Interviewer: What surface of the target does this binder cover?

Designer: A mostly helical face of a DciA family protein from Streptomycetaceae, where exposed hydrophobic side chains lie between arginines.

Interviewer: The target sequence is MSLRTPEWFAPLDRWWLPAVGQDLARNVTPLGLDGQDRLHLTCSTRVWQIQTRLLEQPLTTRVNRCTPQTVAGIVAHVAGQR

The starting design, a helical minibinder of 69 residues, is MKSEEREEKIEEYKKEIKELLKEIKNIEPGSASDSLDELEELEESMDVEELKELIKILKIFKKFYKDDN

The predicted pose of the binder on its target:
Amino acid sequence: MSLRTPEWFAPLDRWWLPAVGQDLARNVTPLGLDGQDRLHLTCSTRVWQIQTRLLEQPLTTRVNRCTPQTVAGIVAHVAGQR
Amino acid sequence: MKSEEREEKIEEYKKEIKELLKEIKNIEPGSASDSLDELEELEESMDVEELKELIKILKIFKKFYKDDN
């Protein structure tokens, strides 16, 4: 898969940390946007991946409050998987 | 951790997880349906530390829903 990182994406401390908080941000890291503008995330464990899927709607809402581009949704991966 | 103590913690954590999931479902009923089924399967294979982490995550999740509603 091919992910994009627009200019606003790089400073995670400006949008990601305020959107989701420090505890979640330590375990879930944004990777980029896909061709459908979904935000791809890598999660430290399978437990975090499942819960990030549960959090999709509130995560998308919170991210969209903090980003200049609207993301359409979330795709959660476990670290070490493709 | 002794076998009896471990089993007591597992049961205690599973009970707390079930209550947290009920609370989340009551706040936003349509948001967790398929993920609840996956969670129930995963929960059966989790050790004490994984269950403890799941509780922490579910509390974050509940707070997100409450803040947004």

What are the comparisons based on?

Designer: Every structure and outcome here is computed by a model that predicts and assesses the interface; none is measured. Each variant is compared with the baseline, the best design so far.

Interviewer: Binder Leu58, in helix 3, only grazes target Gln51. What's the likely effect of Leu58Val?

Designer: Likely no real change, so the baseline stays. Valine also just brushes Gln51, which suggests that shortening this side chain sacrifices little.

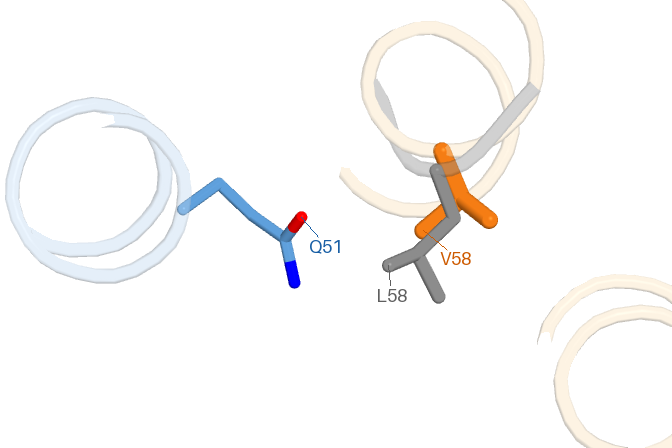
Leu58Val beside target Gln51, with the old side chain gray, the new one orange and the target's residues blue. In every panel, a dashed line is a polar contact in that particular model; a bond that most other predictions lack is treated as absent in the text.

Interviewer: Binder Asp67, in helix 3, forms a salt bridge with target Arg62. How would you characterise Asp67Asn?

Designer: Impaired binding is predicted, so aspartate stays. Asparagine holds no steady contact, and binder Phe64 leaves target Leu24, though neighbours gain some packing. Losing the negative charge beside an arginine is the likely cost.

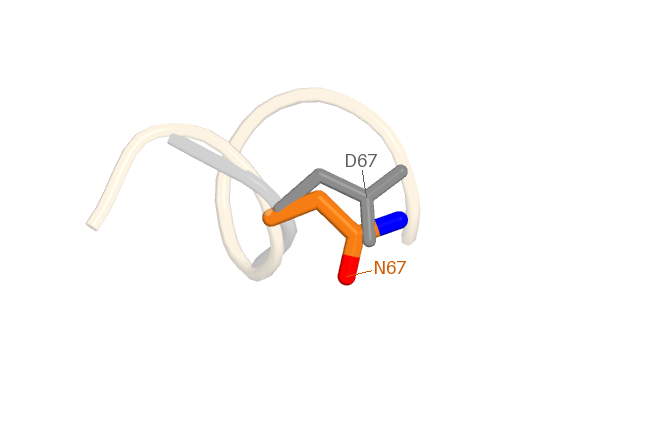
Asp67Asn, with the old binder laid onto the new pose and no target residue close enough to draw.

Interviewer: In binder helix 2, Ser35 rests on target Leu54, Leu39 grazes target Gln51, and Leu42 meets target Ile50. In helix 3, Tyr65 lies against target Pro58. Would Ser35Tyr, Leu39Phe, Leu42Ile and Tyr65Trp together make binding worse or better?

Designer: Better, by prediction, and this becomes the baseline. The pose shifts: Tyr35 covers target Leu55 and Pro58, Phe39 takes target Leu54, Ile42 stays with target Ile50, and Trp65 spans target Pro58 and Arg62. Larger aromatic surfaces plausibly bury more of this hydrophobic face, but no single change can take the credit.

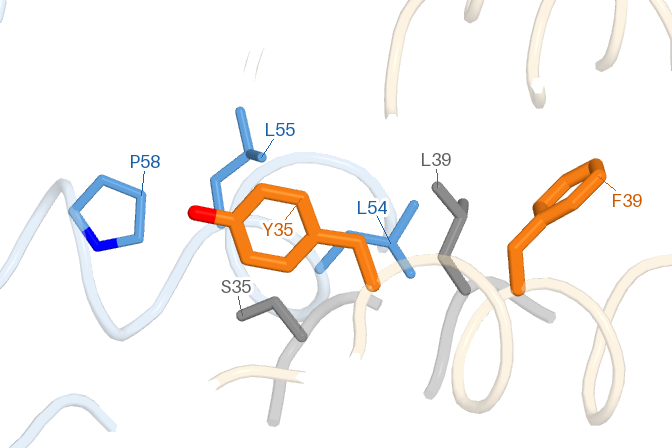
Ser35Tyr and Leu39Phe near target Leu54, Leu55 and Pro58, with the old binder laid onto the new pose.

Interviewer: Binder loop residue Ser31 hydrogen-bonds to target Gln57. In helix 2, Ile42 touches target Ile50 and Ser45 hydrogen-bonds to target Arg46, while Ile57 in helix 3 contacts target Val47, Trp48 and Gln51. How does combining Ser31Asn, Ile42Tyr, Ser45Trp and Ile57Gln rank against the baseline?

Designer: The baseline is predicted to bind far more strongly, and stays. The variant cannot be placed reliably, so there are no contacts to interpret. Added bulk and lost hydrophobic character may both contribute.

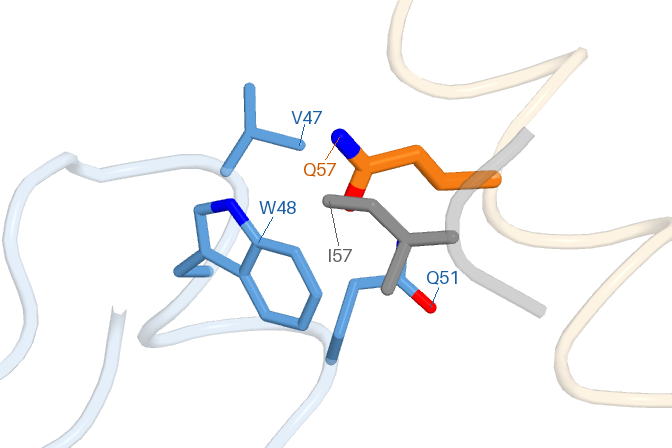
Ile57Gln with target Val47, Trp48 and Gln51.

Interviewer: Along binder helix 3, Glu53 touches target Val47; Ile57 meets target Val47, Trp48 and Gln51; Phe64 covers target Ala19, Val20, Gly21 and Arg62; and Asp68 pairs with that arginine. Glu53Ala, Ile57Ala, Phe64Lys and Asp68Ala: keep or toss?

Designer: Toss; modelled binding worsens. Ala53 retains target Val47, and Ala57 retains target Trp48 and Gln51. Lys64 reaches only target Val20 and Gly21, and Ala68 loses the salt bridge. Removing a ring and making the binder more positive near arginines could be responsible, though the effects are entangled.

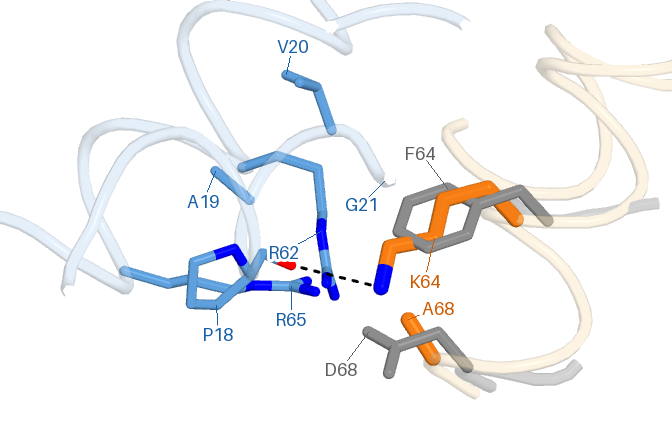
Phe64Lys and Asp68Ala with target Pro18 through Gly21, Arg62 and Arg65.

Interviewer: Binder Phe61, in helix 3, sits against target Leu55 and Leu59. What would you expect from Phe61Ile?

Designer: Likely a gain in binding, and it joins the baseline. Ile61 contacts target Leu24, Gln51 and Leu55, and binder Glu28 gains salt bridges to target Arg62 and Arg65, although binder Phe64 loses some packing. The smaller, branched hydrophobe may let the binder settle more favorably.

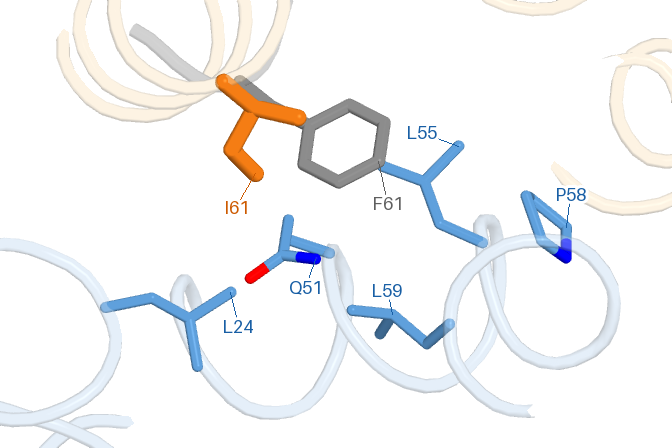
Phe61Ile among target Leu24, Gln51, Leu55, Pro58 and Leu59.

Interviewer: With binder Ile61 now on target Leu24, Gln51 and Leu55, how would you describe the outcome of Ile61Lys?

Designer: Weaker predicted binding, so isoleucine stays. Lysine keeps only Leu55, and binder Ser31 loses its hydrogen bond to target Gln57. A charge is probably costly to bury among leucines.

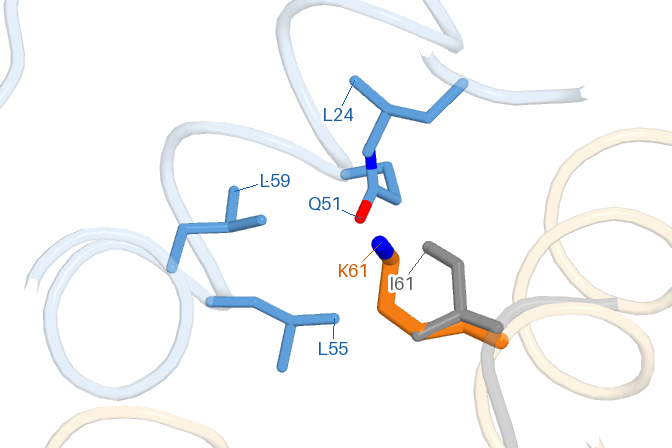
Ile61Lys among target Leu24, Gln51, Leu55 and Leu59.

Interviewer: In the baseline, binder Ser31 still makes that bond from the loop to target Gln57. Would Ser31Tyr help or hurt?

Designer: It is expected to hurt, so serine stays. Tyrosine hydrogen-bonds to target Gln51 and lies against target Leu54 and Leu55, but binder Glu28 loses its salt bridges. Accommodating the ring may disturb the loop, costing more than the new contacts return.

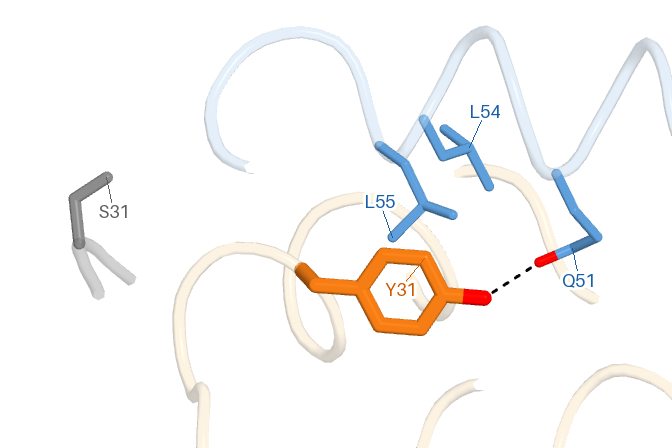
Ser31Tyr near target Gln51, Leu54 and Leu55, with the old binder laid onto the new pose.

Interviewer: Binder Glu28, in the same loop, leans on target Pro58 and Arg62 and forms salt bridges with target Arg62 and Arg65. Which binds more strongly, Glu28Asp or the baseline?

Designer: The baseline, as modelled, so it stands. Aspartate only skims Pro58 and Arg65, and binder Ser31 loses its hydrogen bond. The charge is unchanged, so the shorter reach is the likely problem.

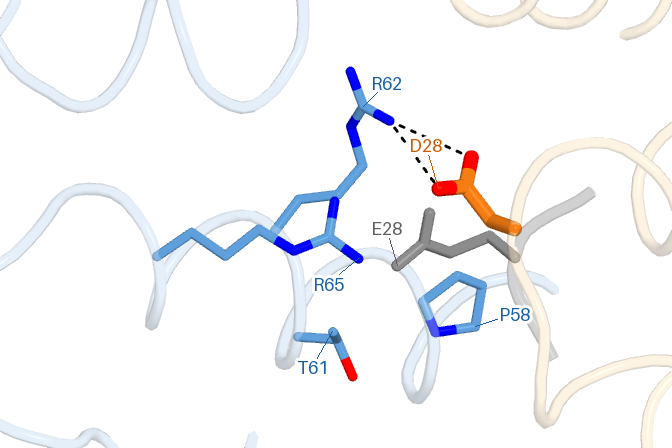
Glu28Asp with target Pro58, Thr61, Arg62 and Arg65.

Interviewer: Binder Ile57, in helix 3, contacts target Val47, Trp48 and Gln51. Ile57Ala on its own: keep or toss?

Designer: Keep; predicted binding improves, making this the baseline. Alanine gives up Val47, retains Trp48 and Gln51, and adds a backbone hydrogen bond to Gln51. Binder Ile60 gains target Trp48, and binder Ile61 trades target Gln51 for Val20. A small side chain may let the helix approach more closely. This change also appeared in a losing combination, so a group's result need not apply to each member.

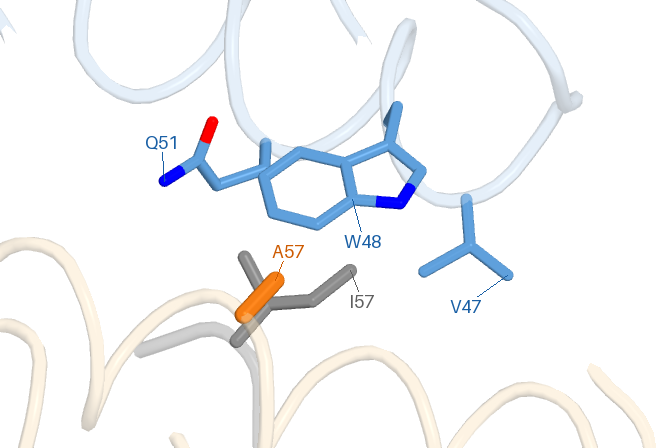
Ile57Ala with target Val47, Trp48 and Gln51.

Interviewer: Binder Leu21, in helix 1, scarcely reaches target Leu55. What is Leu21Phe likely to do?

Designer: Likely a large loss in binding, so leucine stays. The ring reaches target Leu54 and Leu55, but binder Trp65 and Asn69 lose hydrogen bonds to target Arg62. Extra bulk here may unseat the end of helix 3.

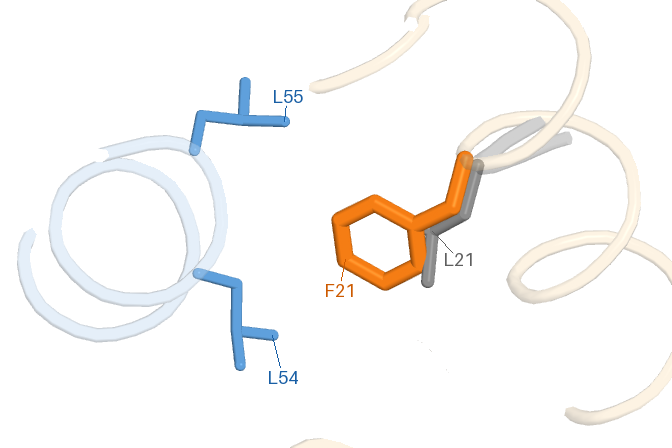
Leu21Phe beside target Leu54 and Leu55.

Interviewer: Binder Ser45, in helix 2, hydrogen-bonds to target Arg46. How would you characterise Ser45Ala?

Designer: Impaired binding in the prediction, so serine stays. Alanine hardly meets Arg46, and binder Trp65 loses its backbone hydrogen bond to target Arg62. The missing hydroxyl probably matters, since a methyl group cannot replace its bond.

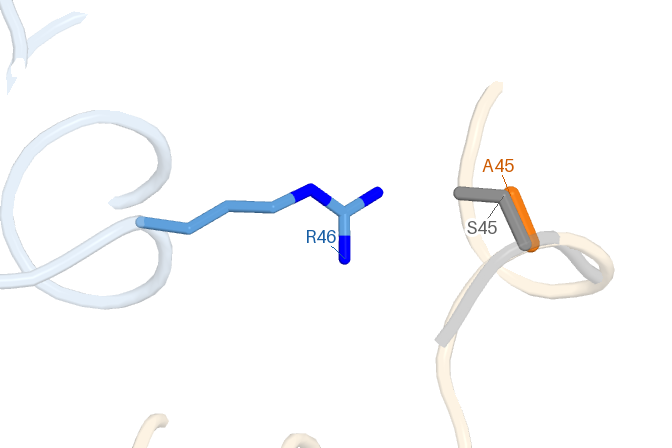
Ser45Ala beside target Arg46.

Interviewer: Binder Lys56, in helix 3, has no lasting contact with the target. Would Lys56Leu make binding worse or better?

Designer: Neither, by prediction, and the baseline is unchanged. Leucine finds no steady partner either, presumably because this position lies outside the interface.

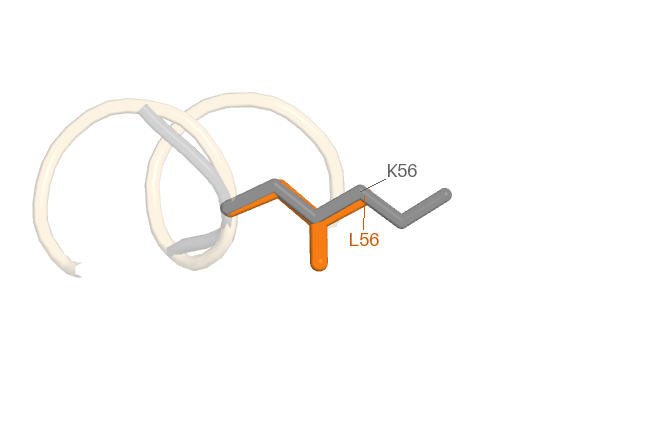
Lys56Leu, with no target residue near enough to draw.

Interviewer: Binder loop residue Ala32 makes a backbone hydrogen bond to target Gln57. How does Ala32Leu rank against the baseline?

Designer: The baseline is computed to be far stronger, and stays. Leucine has no stable target contact, and binder Ala57 also loses its backbone bond to target Gln51. The loop may need a small residue to position its backbone.

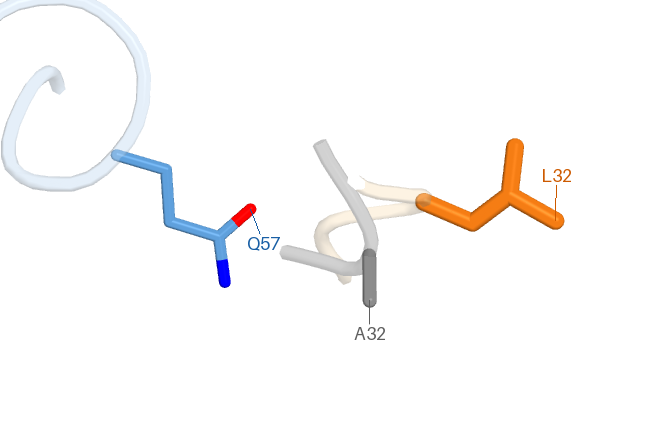
Ala32Leu near target Gln57.

Interviewer: Binder Phe64, in helix 3, now covers target Pro18, Val20 and Gly21. Keep or toss Phe64Ile?

Designer: Toss; predicted binding falls sharply. Isoleucine holds only Val20. Despite some gains elsewhere, binder Glu28 loses its salt bridge to target Arg62, and binder Phe39 leaves target Leu54. A flat ring probably covers this patch in a way a branched chain cannot.

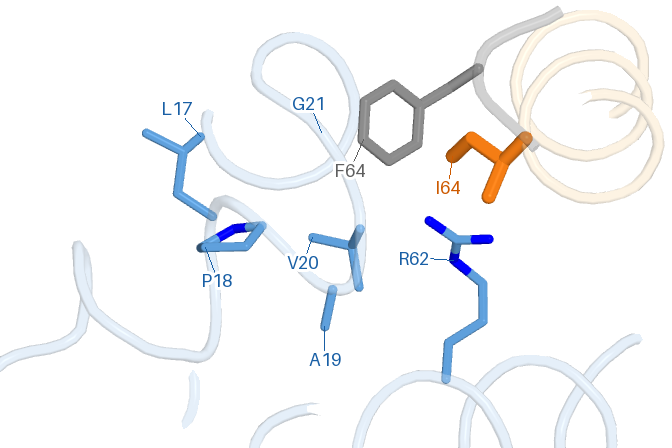
Phe64Ile with target Leu17 through Gly21 and Arg62.

Interviewer: Binder Phe39, in helix 2, rests on target Leu54. What's the likely effect of Phe39Trp?

Designer: Likely a large loss, so phenylalanine stays. Tryptophan still touches that leucine, but binder Tyr35 moves onto it too, abandoning target Leu55 and Pro58. The larger ring seems to disrupt its neighbour's packing.

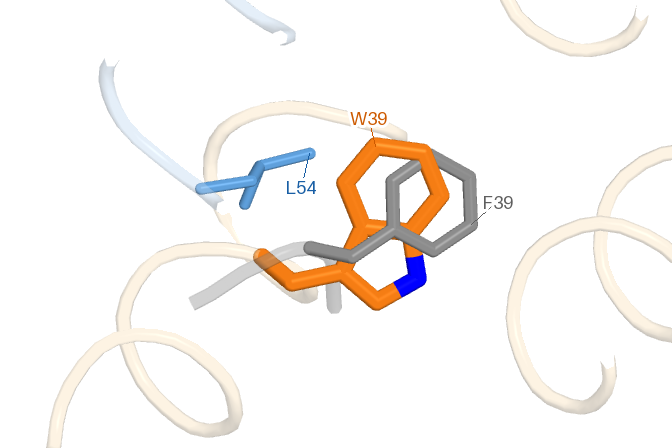
Phe39Trp beside target Leu54.

Interviewer: In binder helix 2, Glu38 pairs with target Arg53 and touches target Leu54, while Ser45 bonds to target Arg46. In helix 3, the binder's own Leu54 meets target Val47, Ile50 and Gln51, and Phe64 covers target Pro18, Val20 and Gly21. What is the outcome of Glu38Asp, Ser45Thr, Leu54Ile and Phe64Trp together?

Designer: Severely impaired binding is predicted, so none carries forward. No dependable pose emerges, so contacts cannot explain the loss. Each change preserves chemical class, but altered reach and shape may add up.

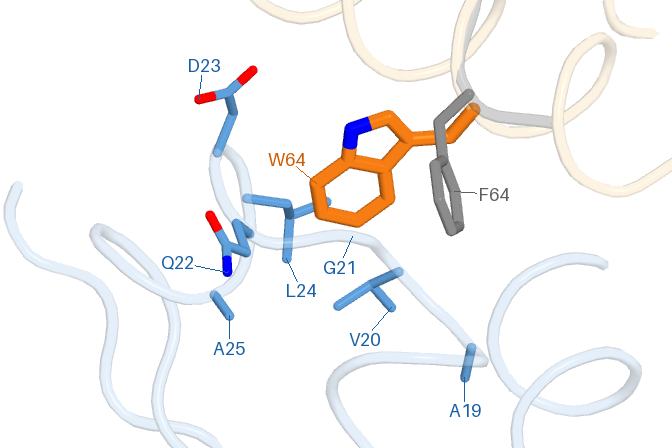
Phe64Trp near target Ala19 through Ala25, with the variant laid onto the earlier design's pose.

Interviewer: Which design is best overall?

Designer: The one carrying Ser35Tyr, Leu39Phe, Leu42Ile, Ile57Ala, Phe61Ile and Tyr65Trp. It is predicted to bind far better than the start, with a confidently modelled interface.

Its sequence is MKSEEREEKIEEYKKEIKELLKEIKNIEPGSASDYLDEFEEIEESMDVEELKELIKALKIIKKFWKDDN

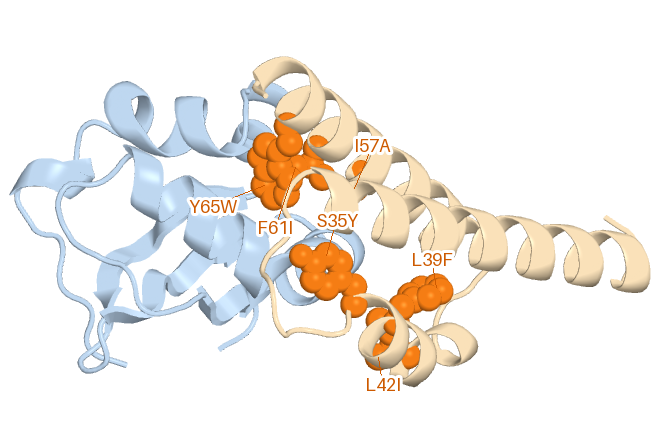
The whole final complex, with the target pale blue, the binder pale orange and side chains that differ from the start as orange spheres.

Interviewer: What does this target want from a binder?

Designer: The predictions favor a closely fitted hydrophobic centre. Binder Tyr35, Phe39, Ile42 and Trp65, introduced as a group, cover target Ile50, Leu54, Leu55 and Pro58. Along binder helix 3, the preferences are a small residue at 57 against target Trp48 and Gln51, a branched hydrophobe at 61 against target Val20 and Leu24, and phenylalanine at 64 over target Pro18, Val20 and Gly21.

Around that centre, they favor polar partners for the target's arginines: glutamate's reach at binder position 28, serine's hydroxyl at 45, and acidic residues at the end of helix 3. Small residues at binder positions 31 and 32 suit the loop's hydrogen bonds to target Gln57.

In the binder, they argue against lysine at 61, a shortened acid at 28, a neutralised one at 67, and extra bulk at 21, 31, 32 or 39, even where the larger side chain itself touches more of the target.